# Mutating a nanobody against 6-carboxy-5,6,7,8-tetrahydropterin synthase

The starting design is a 126-residue nanobody that meets its target, 6-carboxy-5,6,7,8-tetrahydropterin synthase from Curtobacterium, mainly through CDR3, with some help from CDR1. All structures and binding effects here come from computation, not experiment.

Target sequence: MKHSLTRSFRFEAAHVLPWHRGKCSRLHGHSYRLEVTITGPLDVNGIVTDFGEIRQIVDAHVVQVLDHTYLNDRFDNPTVELVASWVFETLEPHLRGLTSVRMWETADSSVAVHR

Starting nanobody: QVQLQESGGGLVQAGGSLTLSCAVSGLIFSDYKMGWFRQAPGKEREFVAAINNKSGSTYYTDSVKGRFTISRDNAKNTVFLQMNSLKPEDTAVYYCAAGLLGVKLPFSSGEAYNYWGQGTQVTVSS

The two are predicted to dock like this:
């Protein structure tokens, strides 16, 4: 039997999508929500992985990097899809069993990246 | 699982040549830029060469320009480093690395790459 653990994170960032025909072509910000899911078997202690370890890795590699930043400084085209892809690939080498990343740009709109 | 596996390292005399290969699996290889980095004993990992997956543009650190050539074969999911006119200062562990385009970091920055191989030793004797 496998179990999935999900931990949520938040960060604030601004971006612009110049090619967009709507308001996204102007500088604007979002409160992003990030969900990170690890899947695997239980160890001898009955856990998949330590939530504190997940927090430390995601904080160091993603949240501290993106929070309160202008995403166009780091990305050519910072759509939520491409930023979420970057998040997944940034975390995958550090989080054994990473199965998905979900990012919310608004309360009701999200993208999920999984392999 | 994403895996990058270097091969082709070894012992060679100064002035000689080696070809390194890096086989990539678990990725759509044509979507990734590829780079070679090296680390000599007691030193930090340094940039050697990179190749853009779309344009084919190549980048080299100054000390290897004219001696090293990076190339890729998308059909074989493999990146190569042809090393000619080898010098003792080229002695290092060589790593291949893969990253997506679209991050505003120079190809010479290790931070531009998310996946790394285990490395292959190159030793150049005088």
């Amino acid at each position: 039997m496998k179990h999935s653990l999900t931990r949520s994170f938040r960060f604030e960032a601004a971006h612009v999508l110049p090619w967009h025909r709507g308001k996204c072509s102007r500088l604007h910000g979002h409160s992003y929500r990030l969900e990170v899911t690890i899947t695997g078997p239980l160890d001898v202690n009955g856990i998949v992985t330590d939530f504190g370890e997940i927090r430390q890795i995601v904080d160091a590699h993603v949240v501290q990097v993106l929070d309160h930043t202008y995403l166009n400084d780091r990305f050519d085209n910072p759509t939520v899809e491409l930023v979420a892809s970057w998040v997944f690939e940034t975390l995958e080498p550090h989080l054994r069993g990473l199965t998905s990343v979900r990012m919310w740009e608004t309360a009701d709109s999200s993208v999920a990246v999984h392999r | 699982q994403v895996q990058l596996q270097e091969s082709g390292g070894g012992l060679v005399q100064a002035g000689g040549s080696l070809t390194l290969s890096c086989a990539v699996s678990g990725l759509i290889f044509s979507d990734y830029k590829m780079g070679w980095f090296r680390q000599a004993p007691g030193k930090e990992r340094e940039f050697v060469a990179a190749i853009n997956n779309k344009s084919g543009s190549t980048y080299y650190t100054d000390s290897v320009k004219g001696r090293f050539t990076i190339s890729r074969d998308n059909a074989k999911n493999t990146v190569f480093l042809q090393m000619n006119s080898l010098k003792p200062e080229d002695t290092a562990v060589y790593y291949c690395a893969a990253g997506l385009l679209g991050v505003k970091l120079p190809f010479s920055s290790g931070e531009a790459y998310n996946y790394w191989g285990q490395g292959t030793q190159v030793t150049v004797s005088s």

Numbering runs sequentially along each chain and follows no antibody scheme. In CDR3, G102 and K104 make backbone hydrogen bonds with the target's D76 and R74. V103 rests on the target's F75, while K104 lies along D73 through D76 and hydrogen-bonds to the backbone of N72.

Nearby, the nanobody's Y32, L100, N114 and Y115 gather around E89 on a target helix, with Y32 hydrogen-bonding to it. Y115 also covers the target's E92 and P93 and hydrogen-bonds to its E92 and R115. Every mutation below is in the nanobody, and each variant is built from and compared with the best design so far.

## L100I/G102L

L100I/G102L is predicted to be very damaging. L100 lay against the target's E89 and G102 paired with its D76 backbone, but the variant has no reliable placement. Branching near the backbone at 100 or new bulk at 102 could disturb CDR3, and this pair cannot tell us which.

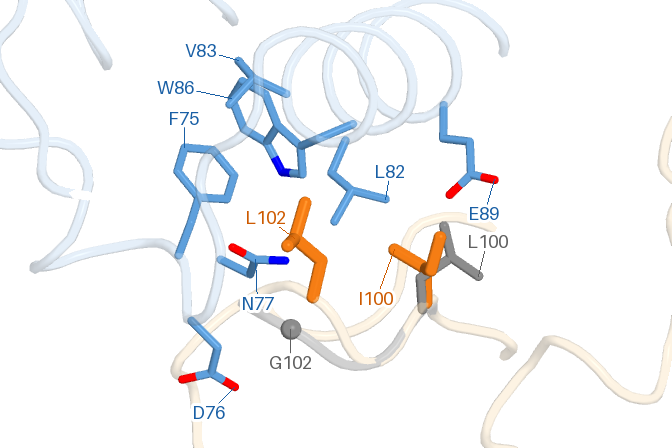
L100I and G102L near target residues F75, D76, L82, W86 and E89, with old side chains in gray, new ones in orange and the target's residues in blue. Only one of the repeated predictions is pictured each time, with dashes for its possible hydrogen bonds; only those that persist from model to model count as bonds in the text.

## N114Q

N114Q ranks far worse. Asparagine touched the target's E89, and glutamine offers the same amide on a slightly longer arm. Yet the model no longer settles on a pose, so there are no new contacts to explain the drop.

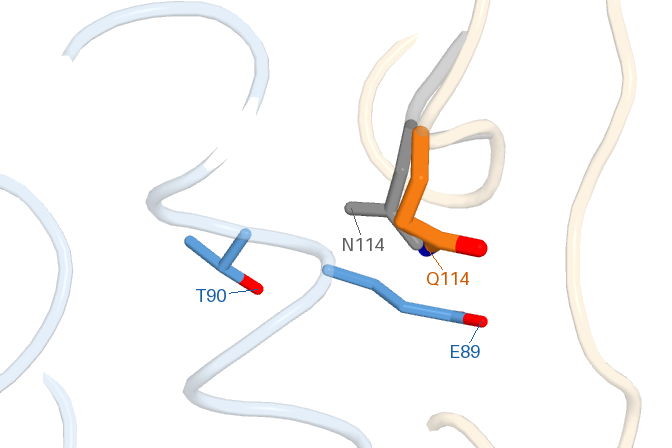
N114Q laid onto the earlier design's pose, beside target residues E89 and T90.

## G102P/L105P

G102P/L105P brings a large predicted loss. G102 hydrogen-bonded to the target's D76 backbone, L105 had no lasting contact, and the variant's position is uncertain. Proline lacks a backbone NH and restricts a loop's shape, so either substitution might upset the backbone pairing.

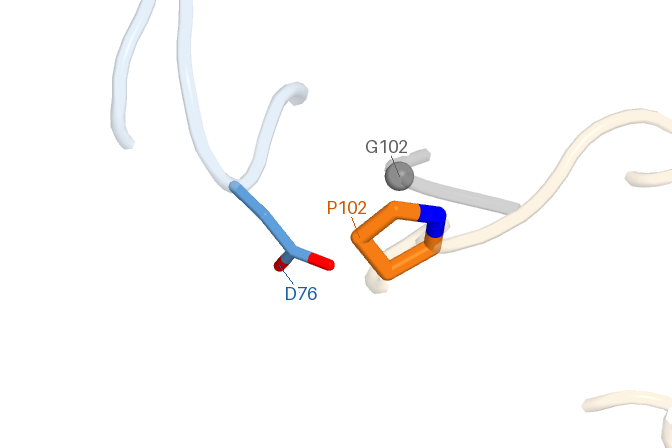
G102P laid onto the earlier design's pose, next to target residue D76.

## Y32R/L100V

Y32R/L100V comes out ahead in the prediction. In CDR1, tyrosine's hydrogen bond to the target's E89 gives way to a salt bridge from arginine. In CDR3, the smaller V100 gives up leucine's contact with E89 and only grazes the target's W86.

Pairing opposite charges is a plausible source of the gain, although this variant does not separate the mutations. Both are carried forward.

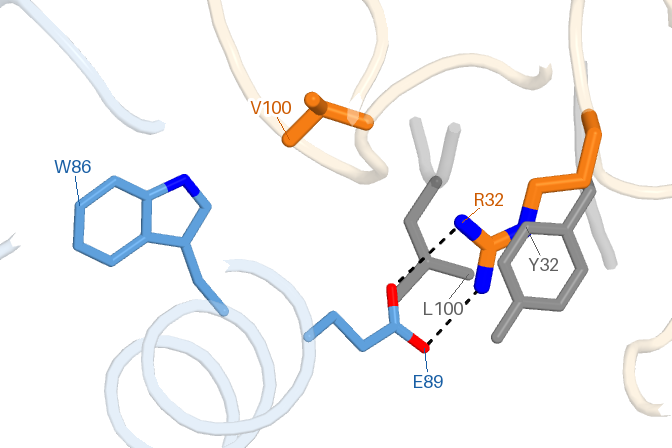
Y32R and L100V with target residues W86 and E89.

## G102Y

G102Y ranks worse. Tyrosine keeps glycine's backbone bond to the target's D76 and adds contact with L82, while the nanobody's V103 now reaches R74. These additions don't explain the loss, and glycine stays.

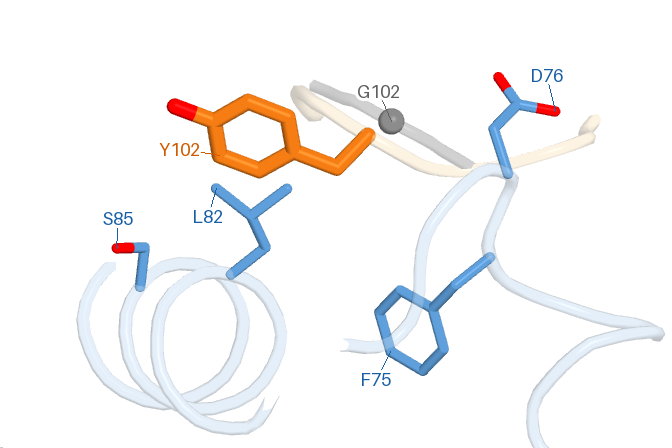
G102Y among target residues F75, D76, L82 and S85.

## G102F

G102F is much less likely to bind, by the model. The backbone bond to the target's D76 survives, the ring meets L82, and V103 gains contact with the target's R74 and W86. Phenylalanine is tyrosine without the hydroxyl, so a purely hydrophobic ring may suit this spot less well, though the contacts show no clear fault.

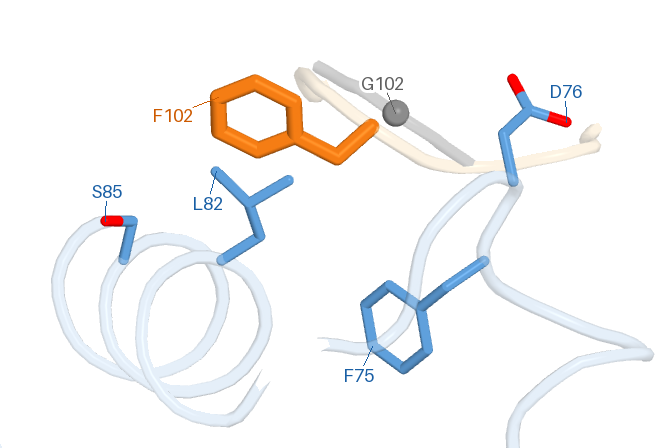
G102F among target residues F75, D76, L82 and S85.

## L27M/N114Q

L27M/N114Q is a predicted gain. Neither leucine nor methionine at CDR1 position 27 holds a contact with the target. N114 had been only brushing the target's E89, T90 and P93, whereas the longer Q114 settles against E89 and T90.

N114Q alone fared very poorly in the starting design. The difference could come from M27, or from R32 and V100 changing the surroundings of E89. Both mutations join the best design so far.

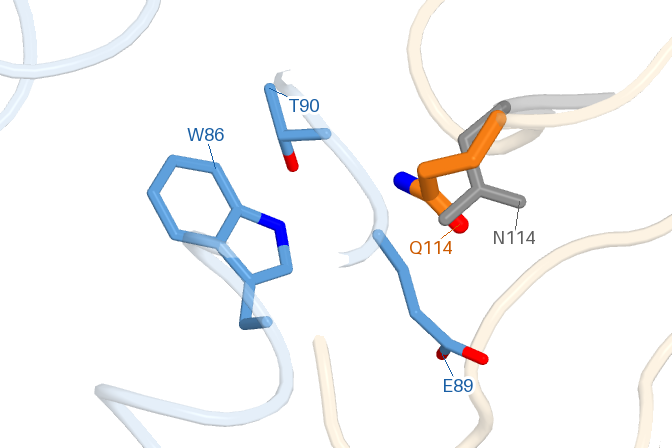
N114Q with target residues W86, E89 and T90.

## G102Y with M27 and Q114

G102Y is predicted to be advantageous on this background. Along with the backbone bond to the target's D76, tyrosine now nestles against F75, L82 and W86 and hydrogen-bonds to the W86 backbone. The nanobody's K104 also gains contact with the target's N72, and Y115 gains a hydrogen bond to E89.

Previously this ring engaged only L82. With M27 and Q114 present, it seems to find a fuller fit, with hydrophobic neighbors for the ring and a polar partner as well. Y102 is kept.

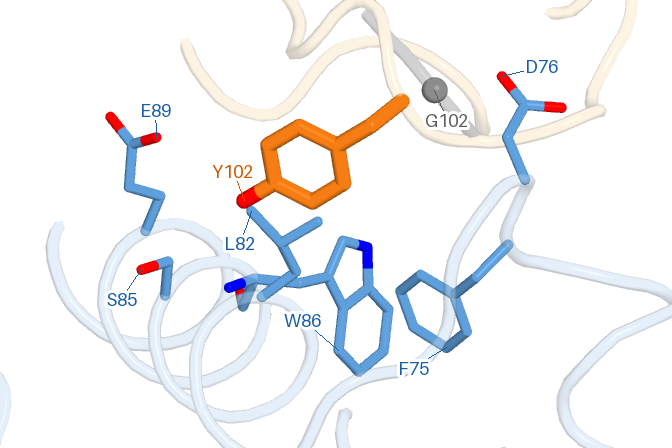
G102Y surrounded by target residues F75, D76, L82, S85, W86 and E89.

## Y102R

Y102R falls far behind in the prediction. Arginine retains the target's D76 backbone bond and L82 contact but loses F75 and W86, including the hydrogen bond to the latter. The nanobody's Y115 also loses its bond to E89. A flexible, charged side chain is probably a poor substitute for a ring in this hydrophobic patch.

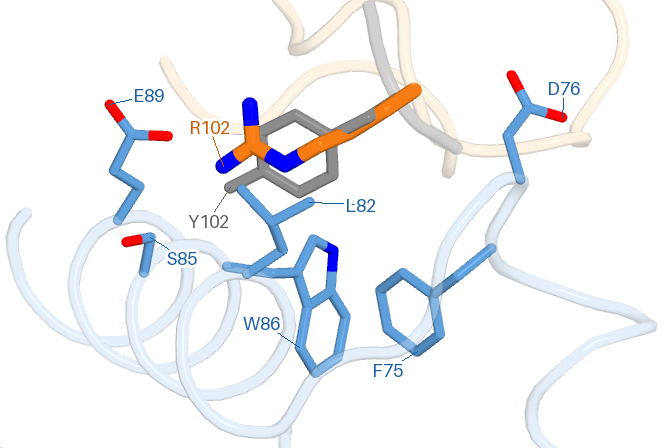
Y102R with target residues F75, D76, L82, S85, W86 and E89.

## R32G

R32G is predicted to be severely damaging. The salt bridge to the target's E89 disappears, and glycine makes no stable contact in its place. Y115 loses its hydrogen bond to E89 too. Y102 picks one up and V103 reaches the target's W86, but these apparently cannot replace the charge pair.

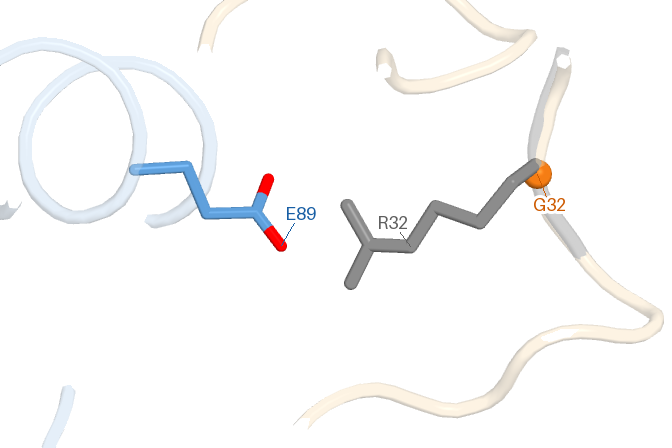
R32G opposite target residue E89.

## Y102W/Y115F

Y102W/Y115F ranks far worse. Y102 sat among the target's F75, L82 and W86, and Y115 hydrogen-bonded to its E89, E92 and R115. The variant cannot be placed with confidence. A bulkier ring at 102 and a missing hydroxyl at 115 are both possible causes.

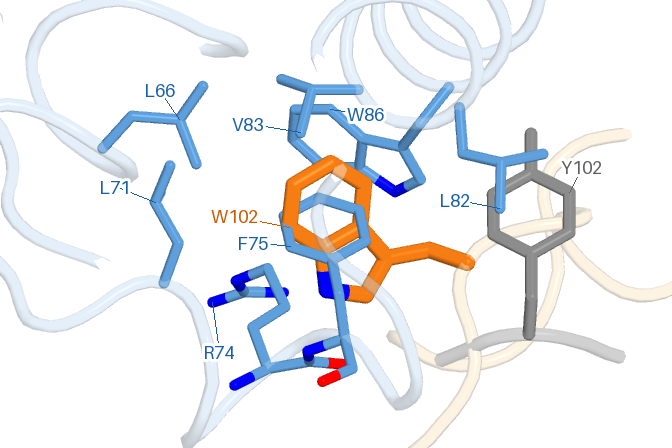
Y102W laid onto the earlier design's pose, near target residues including F75, L82, V83 and W86.

## V100L

V100L, which restores the starting residue, ranks better. Valine only skimmed the target's W86 and E89, while leucine is long enough to rest against both. Y102 gains a hydrogen bond to the target's L82 backbone, although it no longer leans on W86. K104 and Q114 also loosen from the target's N72 and T90, respectively.

Leucine's reach appears to be worth the trade, and it is carried forward. This also suggests that arginine drove the earlier Y32R/L100V gain.

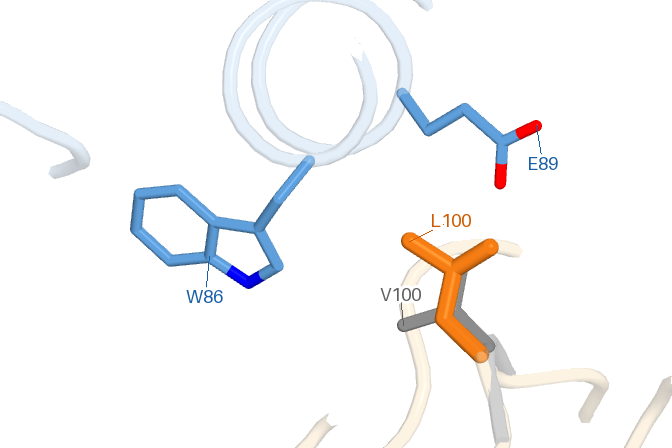
V100L beside target residues W86 and E89.

## R32K/Y115F

R32K/Y115F produces a large predicted loss. Lysine keeps the positive charge but makes only faint contact with the target's E89, with no salt bridge. Phenylalanine still covers E89, E92 and P93 but cannot make tyrosine's hydrogen bond to E92. Q114 regains the target's T90. Each conservative swap removes a polar interaction, and their shares of the loss are unknown.

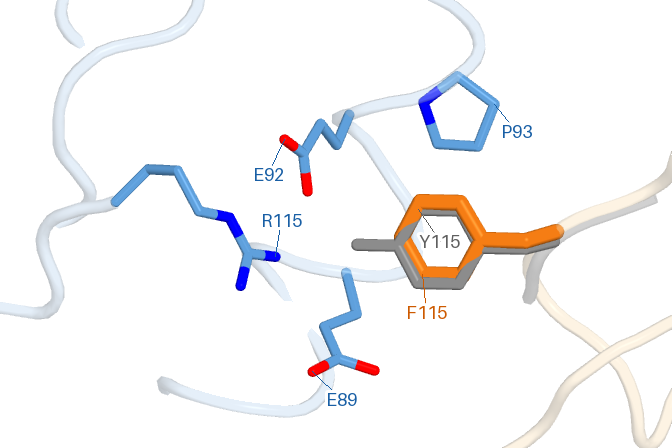
Y115F with target residues E89, E92, P93 and R115.

## Y102W/Y115F with L100

Y102W/Y115F comes out far behind with leucine at 100 as well, this time with contacts to inspect. W102 keeps the hydrogen bonds to the target's D76 and L82 backbones and lies against L82 and S85, but it loses F75 and the bond to W86. F115 keeps its ring contacts without the E92 hydrogen bond, and Q114 touches the target's T90. Either replaced tyrosine could account for the drop.

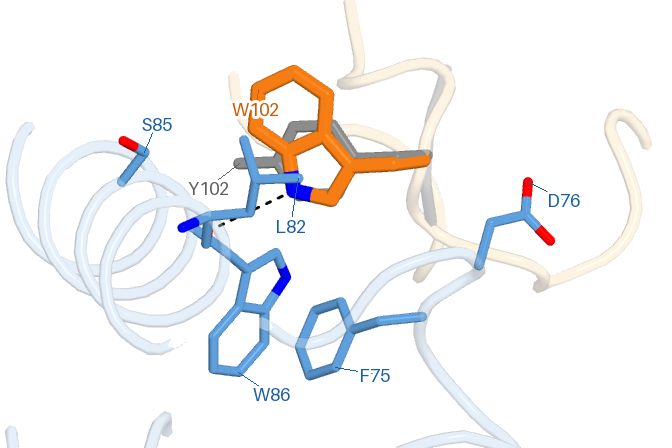
Y102W among target residues F75, D76, L82, S85 and W86.

## R32Y

R32Y, a return to the starting residue, is much less likely to bind, by the model. Tyrosine touches and hydrogen-bonds to the target's E89 in place of arginine's salt bridge, and Q114 adds contact with T90. Since only position 32 changes, this is good evidence that a neutral hydrogen bond falls short of the charge pair here.

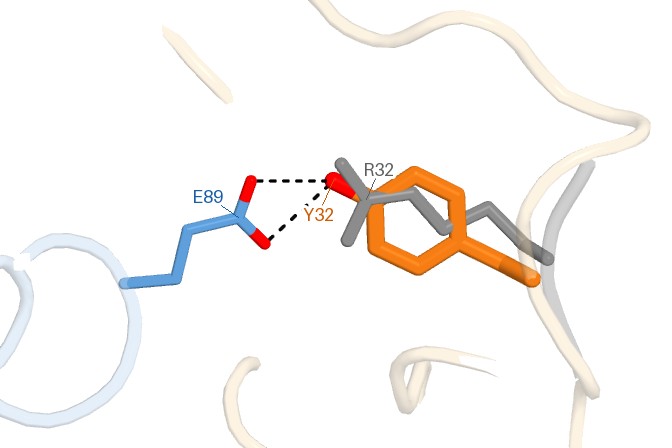
R32Y facing target residue E89.

## E111D

E111D is predicted to be tolerated, ranking about the same. CDR3's E111 forms a salt bridge with the target's R74, and the shorter aspartate makes no persistent contact. That bridge seems to contribute little, unlike the one at position 32. The design keeps glutamate.

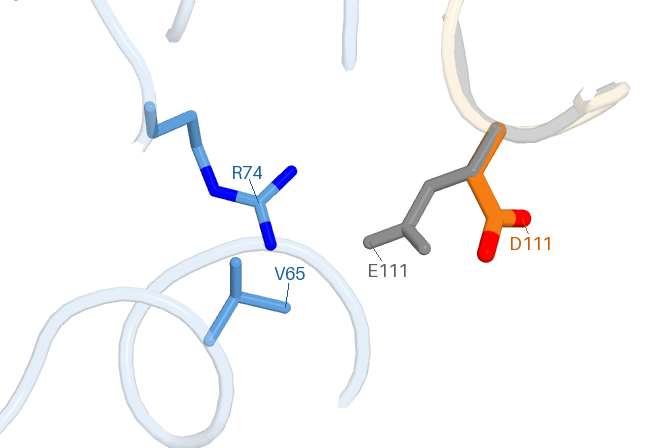
E111D near target residues V65 and R74.

## The final design

The best design overall is the one produced by V100L. It differs from the start by L27M/Y32R/G102Y/N114Q, ranks far better, and has a confidently predicted interface.

Final nanobody: QVQLQESGGGLVQAGGSLTLSCAVSGMIFSDRKMGWFRQAPGKEREFVAAINNKSGSTYYTDSVKGRFTISRDNAKNTVFLQMNSLKPEDTAVYYCAAGLLYVKLPFSSGEAYQYWGQGTQVTVSS

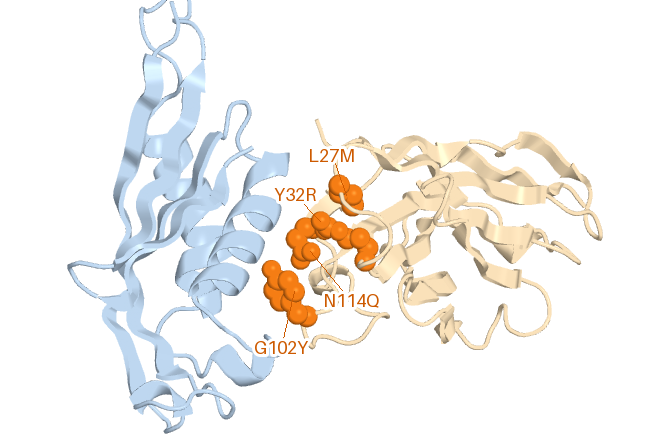
The whole final complex, with the target in pale blue, the nanobody in pale orange and the side chains that differ from the start as orange spheres.

## What this target wants

The predictions favor a binder that joins backbone pairing along the target's R74 to D76 with side-chain contacts on the helix running from L82 to P93. Nanobody positions 102 and 104 supply the pairing, with V103 against the target's F75 and W86. These last two nanobody residues, V103 and K104, were never varied.

The clearest predicted preference is for arginine at 32, salt-bridged to the target's E89. Leucine is favored over valine at 100, where it reaches W86 and E89. Tyrosine at 102 offers a ring for the target's F75 and L82 and hydrogen bonds to the helix backbone, but it pays off only once M27 and Q114 are present. Glutamine at 114, against E89, likewise depends on context. Tyrosine at 115 covers the target's P93 and bonds to E92, while position 111 accepts either acidic residue.

The model argues against glycine or tyrosine at 32, and against arginine at 102, where phenylalanine also fared poorly on an earlier background. Prolines in CDR3, L100I/G102L, lysine at 32, tryptophan at 102 and phenylalanine at 115 deserve caution too, though their predicted losses all come from paired mutations.